# A helical minibinder for azurin, edit by edit

A tyrosine in a surface loop of Conchiformibius azurin touches both helices of our starting minibinder. Near it lie an arginine and a patch of hydrophobic side chains. Every structure and binding outcome here is computed, not measured.

Azurin, the target: MKKYLTLPLCLLLLGACSDSSTPTTAKRNSTAATPNAATPATTQALNPECSEIMTGNHSMVYDKPEINIDASKCAEFTVVVRNIGYLPRNARGHNVVIAKDTDESGILADGVDLGAKSDFLKPNDPRVIAHTKLAGGGEEQRVTFKTNHFKPGNNYVYFCSFLGHHKMRGKVNITYPNS

The starting binder: MPTSEEMILDNLDYVGLLLRIARELLEKGKDSIPAVKVVFKIIRDHYEFVRRKIEEMEREARQ

This is the structural model for those sequences.
């Protein structure tokens, strides 16, 4: 038998390896949004300078290649994941997980056998800076987190933790206050 | 909007990816069996979606 220890990992080099813990900041499904009469989603409560909407589709790609976070302007930042696919959360959900680039593989490895109930993430994983819950097709999820977790000198990434979604990753670029 | 045929092909492509992942996990050894079980749960969900879509297409083809 040929040994393909790395076949799916090679095909998934862009994020298939996993290590996980439970994110501690991800319990907020909504922020303290301003009241509104017309839009039950919290889109009107978003500060566009301190938020980003990441739209994932059925082909398991996001509509933006990177996330830009201005920590000099934004003490808090909100990421919204919007899934415009057609399959439910348990089958092909999308989330956004933010961590150091060097932690991505370990986070994914630890989450892979925990399944969609745990957002494919180890409970309280200290390597996870922030994450959304998994959003199924037609759903949105969000997280608001403090930007003081980012440190100059580190490289940061976002990625989807769902098994097999290796293309759903990219850079997180931070603008720091002391520049 | 994907057509029914496009949705079926998309699901089959992902099942193919998942089968390759399951094979790779099994080659790592018994510690990966819990992950393989999760993979097969996802494969089952995609199979059920395809099965229902084929039944819909059969009904539509009888018009």

That tyrosine is azurin's Y86. Binder D10 and N11 hydrogen-bond to it, while P2, M7 and F49 rest against it. Each round edits the template, the best design so far, and only an improvement replaces it.

## The helix faces

Q: Binder A35, on helix 2, sits against azurin's V112 and D113. Is A35->K predicted to gain affinity?

A: No, predicted affinity falls. The lysine keeps both contacts and adds a salt bridge to D113, but the binder shifts. Making room for a long side chain may cost more than the charge pair returns.

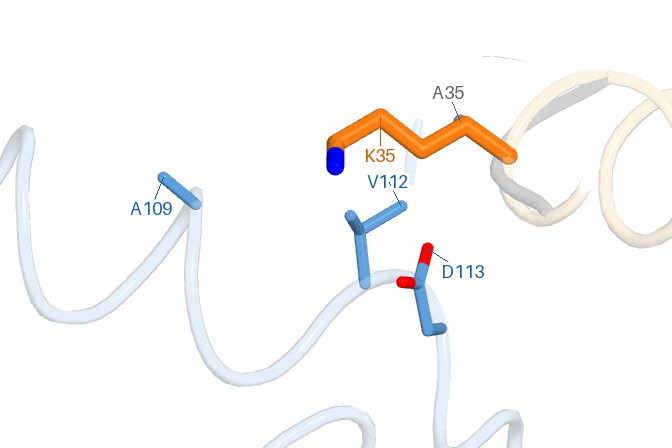
A35->K beside azurin's V112 and D113, with the old side chain gray, the new one orange and target residues blue. Dashes in these pictures mark polar contacts in a single prediction; the text counts only contacts that most of the models share.

Q: On helix 1, M7 touches azurin's Y86, L17 touches its G164, and E27 has no steady partner. Should I worry about M7->R + L17->E + E27->K?

A: Yes, binding is predicted to worsen. R7 still meets Y86, E17 only grazes azurin's H166, and K27 finds nothing. Binder P2 and N11 lose their Y86 contacts, with N11 turning to azurin's R92. Putting charges in place of hydrophobic contacts is a plausible cause, though no edit is isolated.

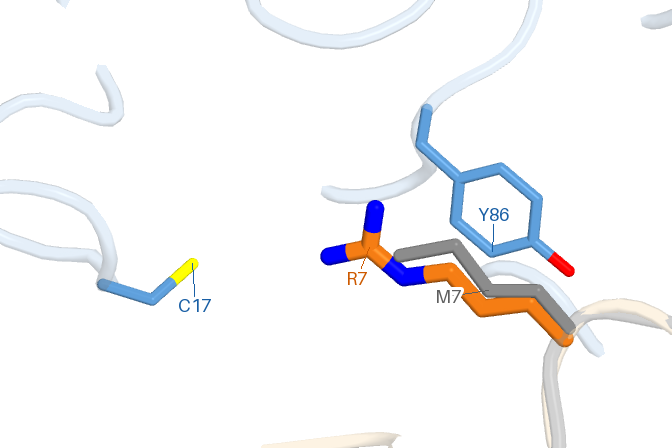
M7->R near azurin's Y86 and C17.

Q: E24 has no stable contact, while I42 lies against azurin's F162. Should E24->A + I42->M go into affinity maturation?

A: No, the pair seems to undermine predicted binding badly. A24 stays unengaged and M42 still reaches F162, but the binder moves and its H46 loses azurin's L87. Flexible methionine may brace this spot less well than branched isoleucine, although the alanine could share the blame.

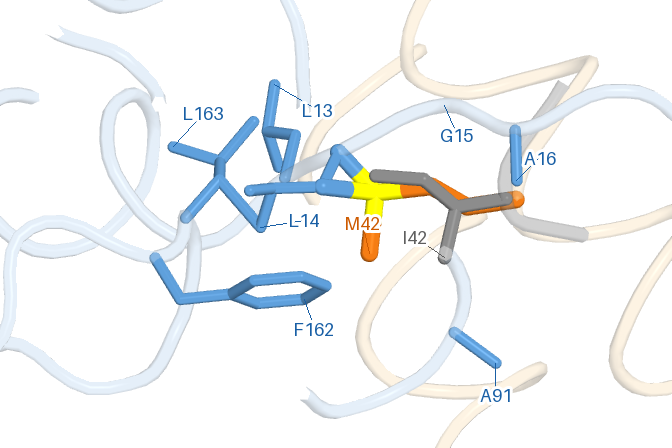
I42->M with azurin's A91, F162 and L163.

## Around azurin's Y86

Q: R23 and E24 lack steady partners, and F49 covers azurin's Y86 and L87. Is R23->K + E24->D + F49->Y a weaker or stronger partner?

A: Weaker, the prediction suggests. Y49 keeps the same neighbors, K23 and D24 gain none, and binder P2 leaves Y86. The added hydroxyl may fit poorly, or aspartate may weaken the helix; this round cannot separate the two.

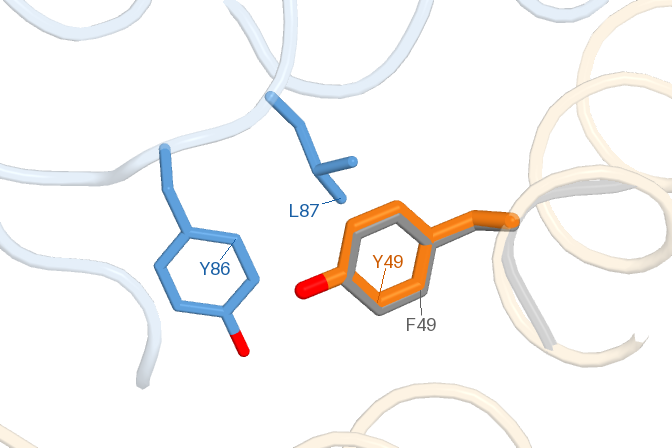
F49->Y beside azurin's Y86 and L87.

Q: D10 hydrogen-bonds to azurin's Y86 and forms a salt bridge with its R92; E24 remains unpaired. Does D10->Y + E24->T raise affinity?

A: No, it lowers computed affinity. Y10 leans on azurin's H58 and gives up both polar links, while T24 has no partner. Binder N11 picks up R92 and some packing appears elsewhere, apparently too little to replace the carboxylate. The threonine may also contribute.

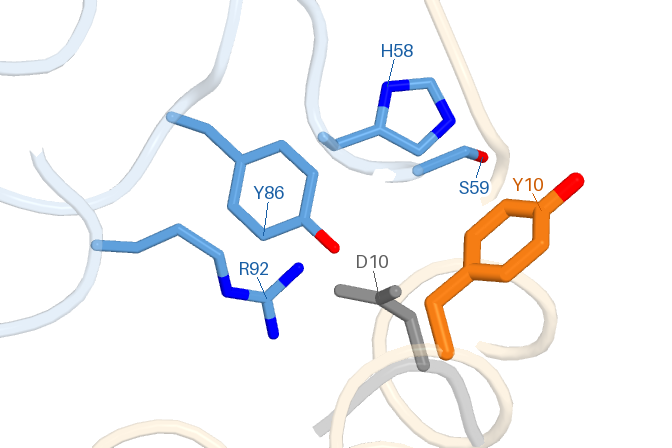
D10->Y among azurin's H58, Y86 and R92.

## Helix 1, away from the contact face

Q: K28 makes no lasting contact with azurin. Might K28->E wreck binding?

A: It does hurt predicted binding. E28 has no steady partner either, so the contacts leave this result unexplained.

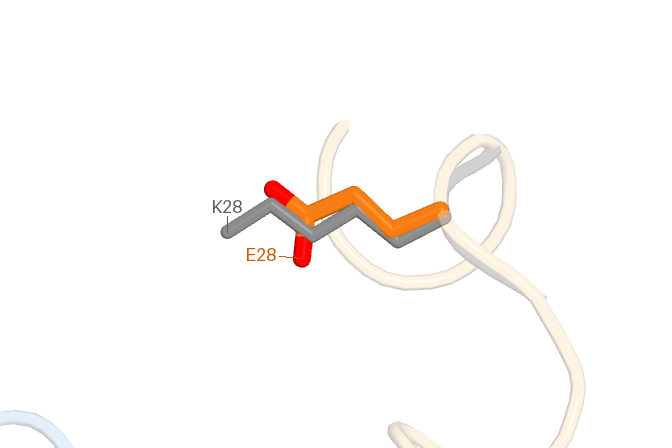
K28->E, with no target residue near enough to draw.

Q: R20 also lacks a regular partner. Does R20->K belong in affinity maturation?

A: It is optional, as modelled binding seems unaffected. The lysine keeps the charge and stays uninvolved. The template retains R20.

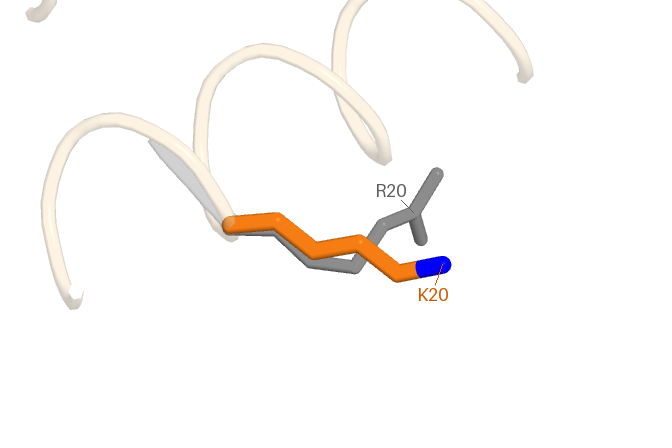
R20->K, with no target residue close enough to show.

Q: E27 has no consistent contact. Does E27->S make a weaker or stronger partner?

A: Apparently neither, by prediction. The binder shifts, but serine forms no lasting contact, so this side chain seems to matter little. E27 stays.

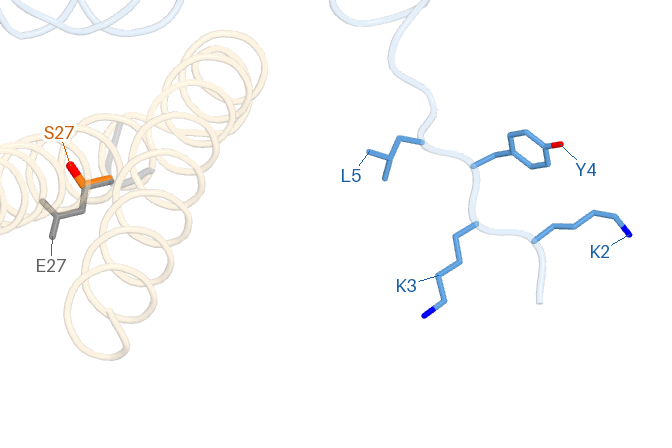
E27->S near azurin's K2, K3, Y4 and L5.

## The two ends of the contact face

Q: F49 rests on azurin's Y86 and L87. Is F49->W a gain-of-affinity edit?

A: No, expected affinity drops. Tryptophan touches the same pair, but binder D10 loses its hydrogen bond to Y86 and now meets azurin's H58. Together with the tyrosine variant, this suggests little room for anything beyond a phenyl ring.

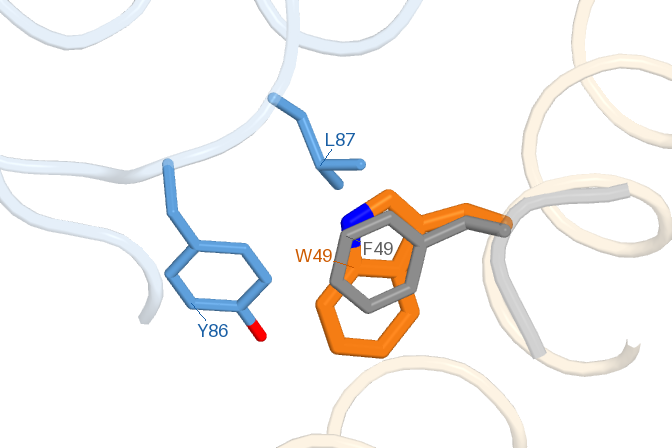
F49->W against azurin's Y86 and L87.

Q: M7 contacts azurin's Y86, E24 is unpaired, and A35 meets its V112 and D113. Is M7->L + E24->M + A35->Y cause for concern?

A: Yes, predicted binding is far worse. No reliable bound arrangement emerges, so there are no new contacts to read. A bulky ring at 35 could crowd the interface, but any of these edits may be responsible.

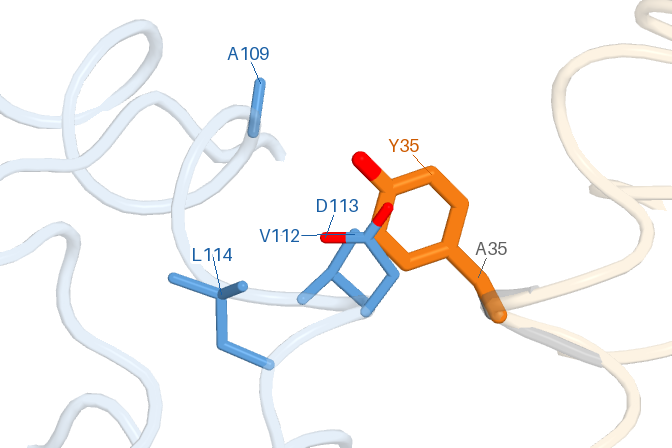
A35->Y laid onto the template's pose, near azurin's V112 and D113.

Q: Should A35->T, at that same contact with azurin's V112 and D113, go into affinity maturation?

A: No, it seems to weaken computed binding. Threonine touches V112 and hydrogen-bonds to D113, yet the binder shifts and its L17 loses azurin's G164. As with lysine, a new polar link comes with a displaced binder, suggesting that small size matters more here. The template is still the starting design.

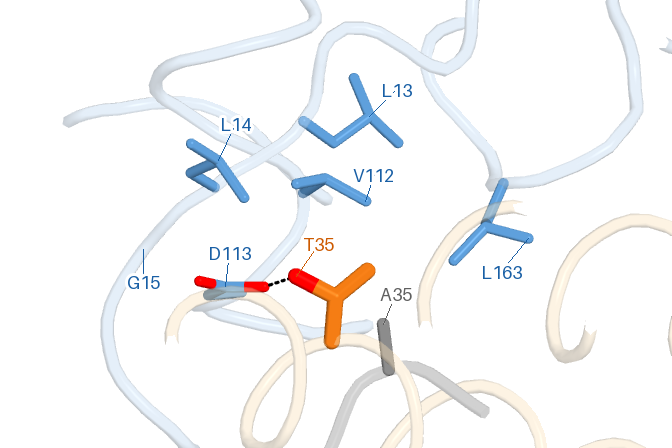
A35->T with azurin's V112, D113 and L163.

## Near the turn between the helices

Q: E24, L25 and K28 have no steady hold on azurin. Is E24->L + L25->W + K28->E a weaker or stronger partner?

A: Stronger, the model suggests, and all three edits enter the template. W25 packs against azurin's L7, V112 and L163. L24 brushes azurin's L11, and E28 hydrogen-bonds to its T6. Binder D31 and S32 reach azurin's Y4, while I21 loses L163 and A35 loses V112 and D113.

The large indole bridging hydrophobic side chains is an appealing explanation, but it is not tested alone. K28->E is unfavorable by itself, so its effect is either outweighed or changed by its new neighbors.

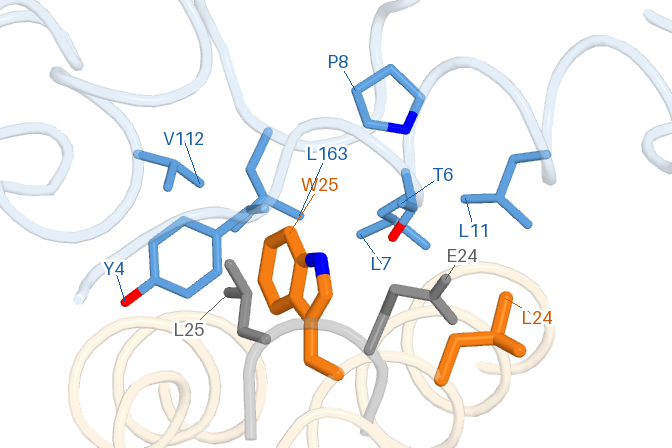
L25->W and E24->L near azurin's L7, L11, V112 and L163.

Q: Loop residue S32 now touches azurin's Y4. Does S32->Q gain affinity?

A: No, predicted affinity is about the same. Glutamine loses the Y4 contact, which suggests it contributes little. S32 stays.

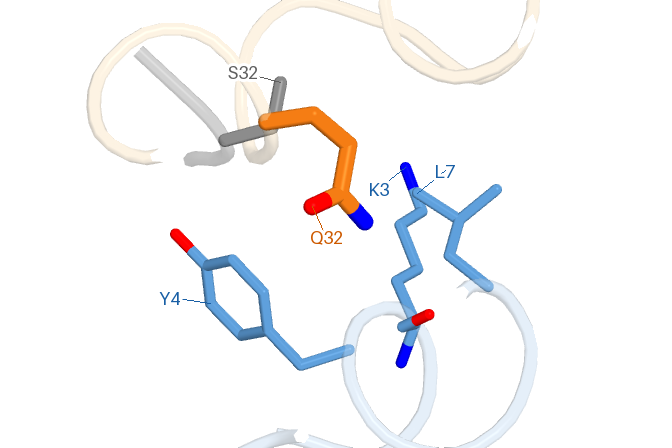
S32->Q near azurin's K3, Y4 and L7.

## The middle of helix 2 and its neighbors

Q: D45 only skims azurin's N90 and A91. Should I worry about D45->L?

A: No, it should enhance predicted binding, and it joins the template. Leucine settles against both residues, although binder D31 loses its backbone hydrogen bond to azurin's Y4. A nonpolar side chain probably covers alanine's methyl group better than a carboxylate, which is costly to strip of water.

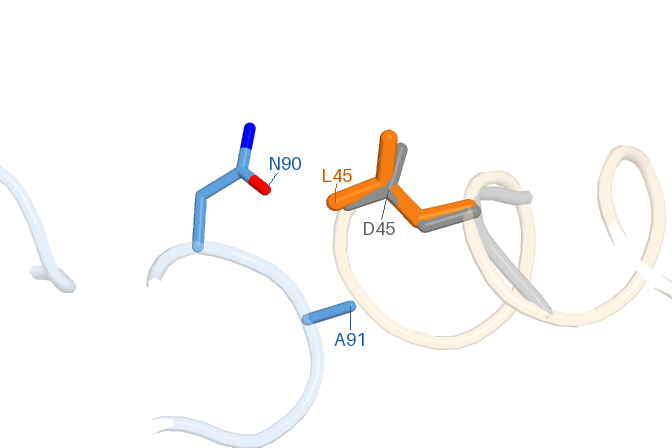
D45->L against azurin's N90 and A91.

Q: L24 now rests on azurin's L7, and V39 on its L163. Should L24->G + V39->A go into affinity maturation?

A: Yes, the pair seems to boost modelled binding, and both edits are kept. G24 has no steady contact, A39 barely reaches L163, and W25 leaves azurin's L7. Meanwhile, binder L18 and I21 close on L163, and I42 gains azurin's A91. Trimming side chains may let their neighbors sit closer, though neither edit can be credited alone.

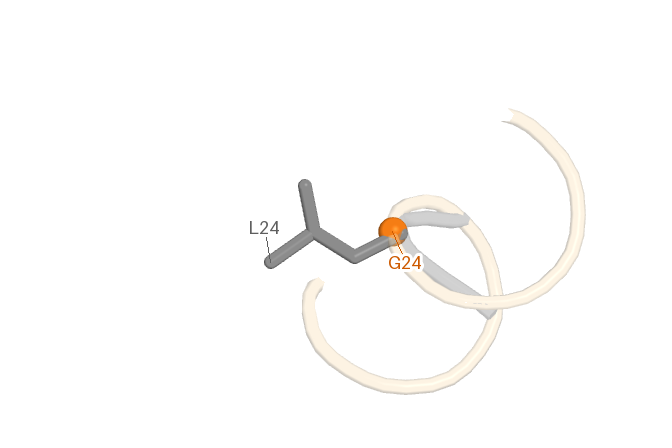
L24->G, with no target residue within drawing range.

## What this azurin surface wants

The best design carries E24->G + L25->W + K28->E + V39->A + D45->L. It is predicted to bind far better than the start, with a confidently modelled interface.

Its sequence: MPTSEEMILDNLDYVGLLLRIARGWLEEGKDSIPAVKVAFKIIRLHYEFVRRKIEEMEREARQ

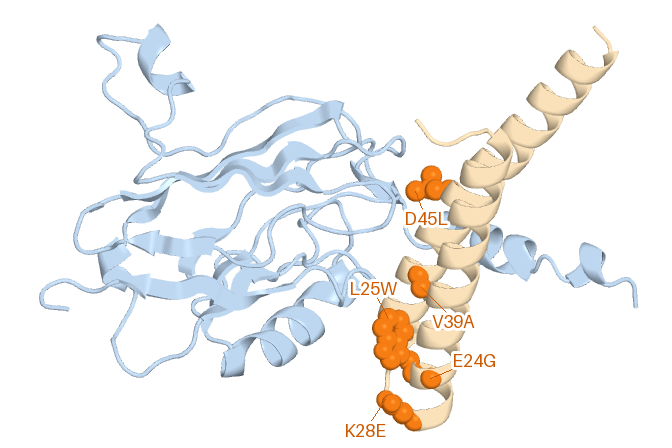
The final complex, with azurin pale blue, the binder pale orange and side chains that differ from the start as orange spheres.

The predictions favor keeping the polar network around azurin's Y86 and R92. Binder D10 engages both, N11 hydrogen-bonds to Y86 and H46 to R92, with P2, M7 and F49 packed around the tyrosine. Binder Y14, never edited, lies against azurin's M60 and R92 and hydrogen-bonds to its H165 and the backbone of L163.

Elsewhere they favor fitted hydrophobic side chains. Binder L18, I21, W25 and I42 surround azurin's L163, with W25 also reaching V112 and I42 reaching F162. L17 covers azurin's G164, P34 and V38 meet its D113, and leucine at 45 suits its N90 and A91. Small residues at 24 and 39 are favored as a pair.

They disfavor enlarging A35, even for a salt bridge or hydrogen bond, and going beyond phenylalanine at 49. Replacing D10 or I42, or adding charges at 7 and 17, also looks unwise, though that evidence comes from combined edits. Contacts with azurin's N-terminal stretch look dispensable, since none persists in the final design.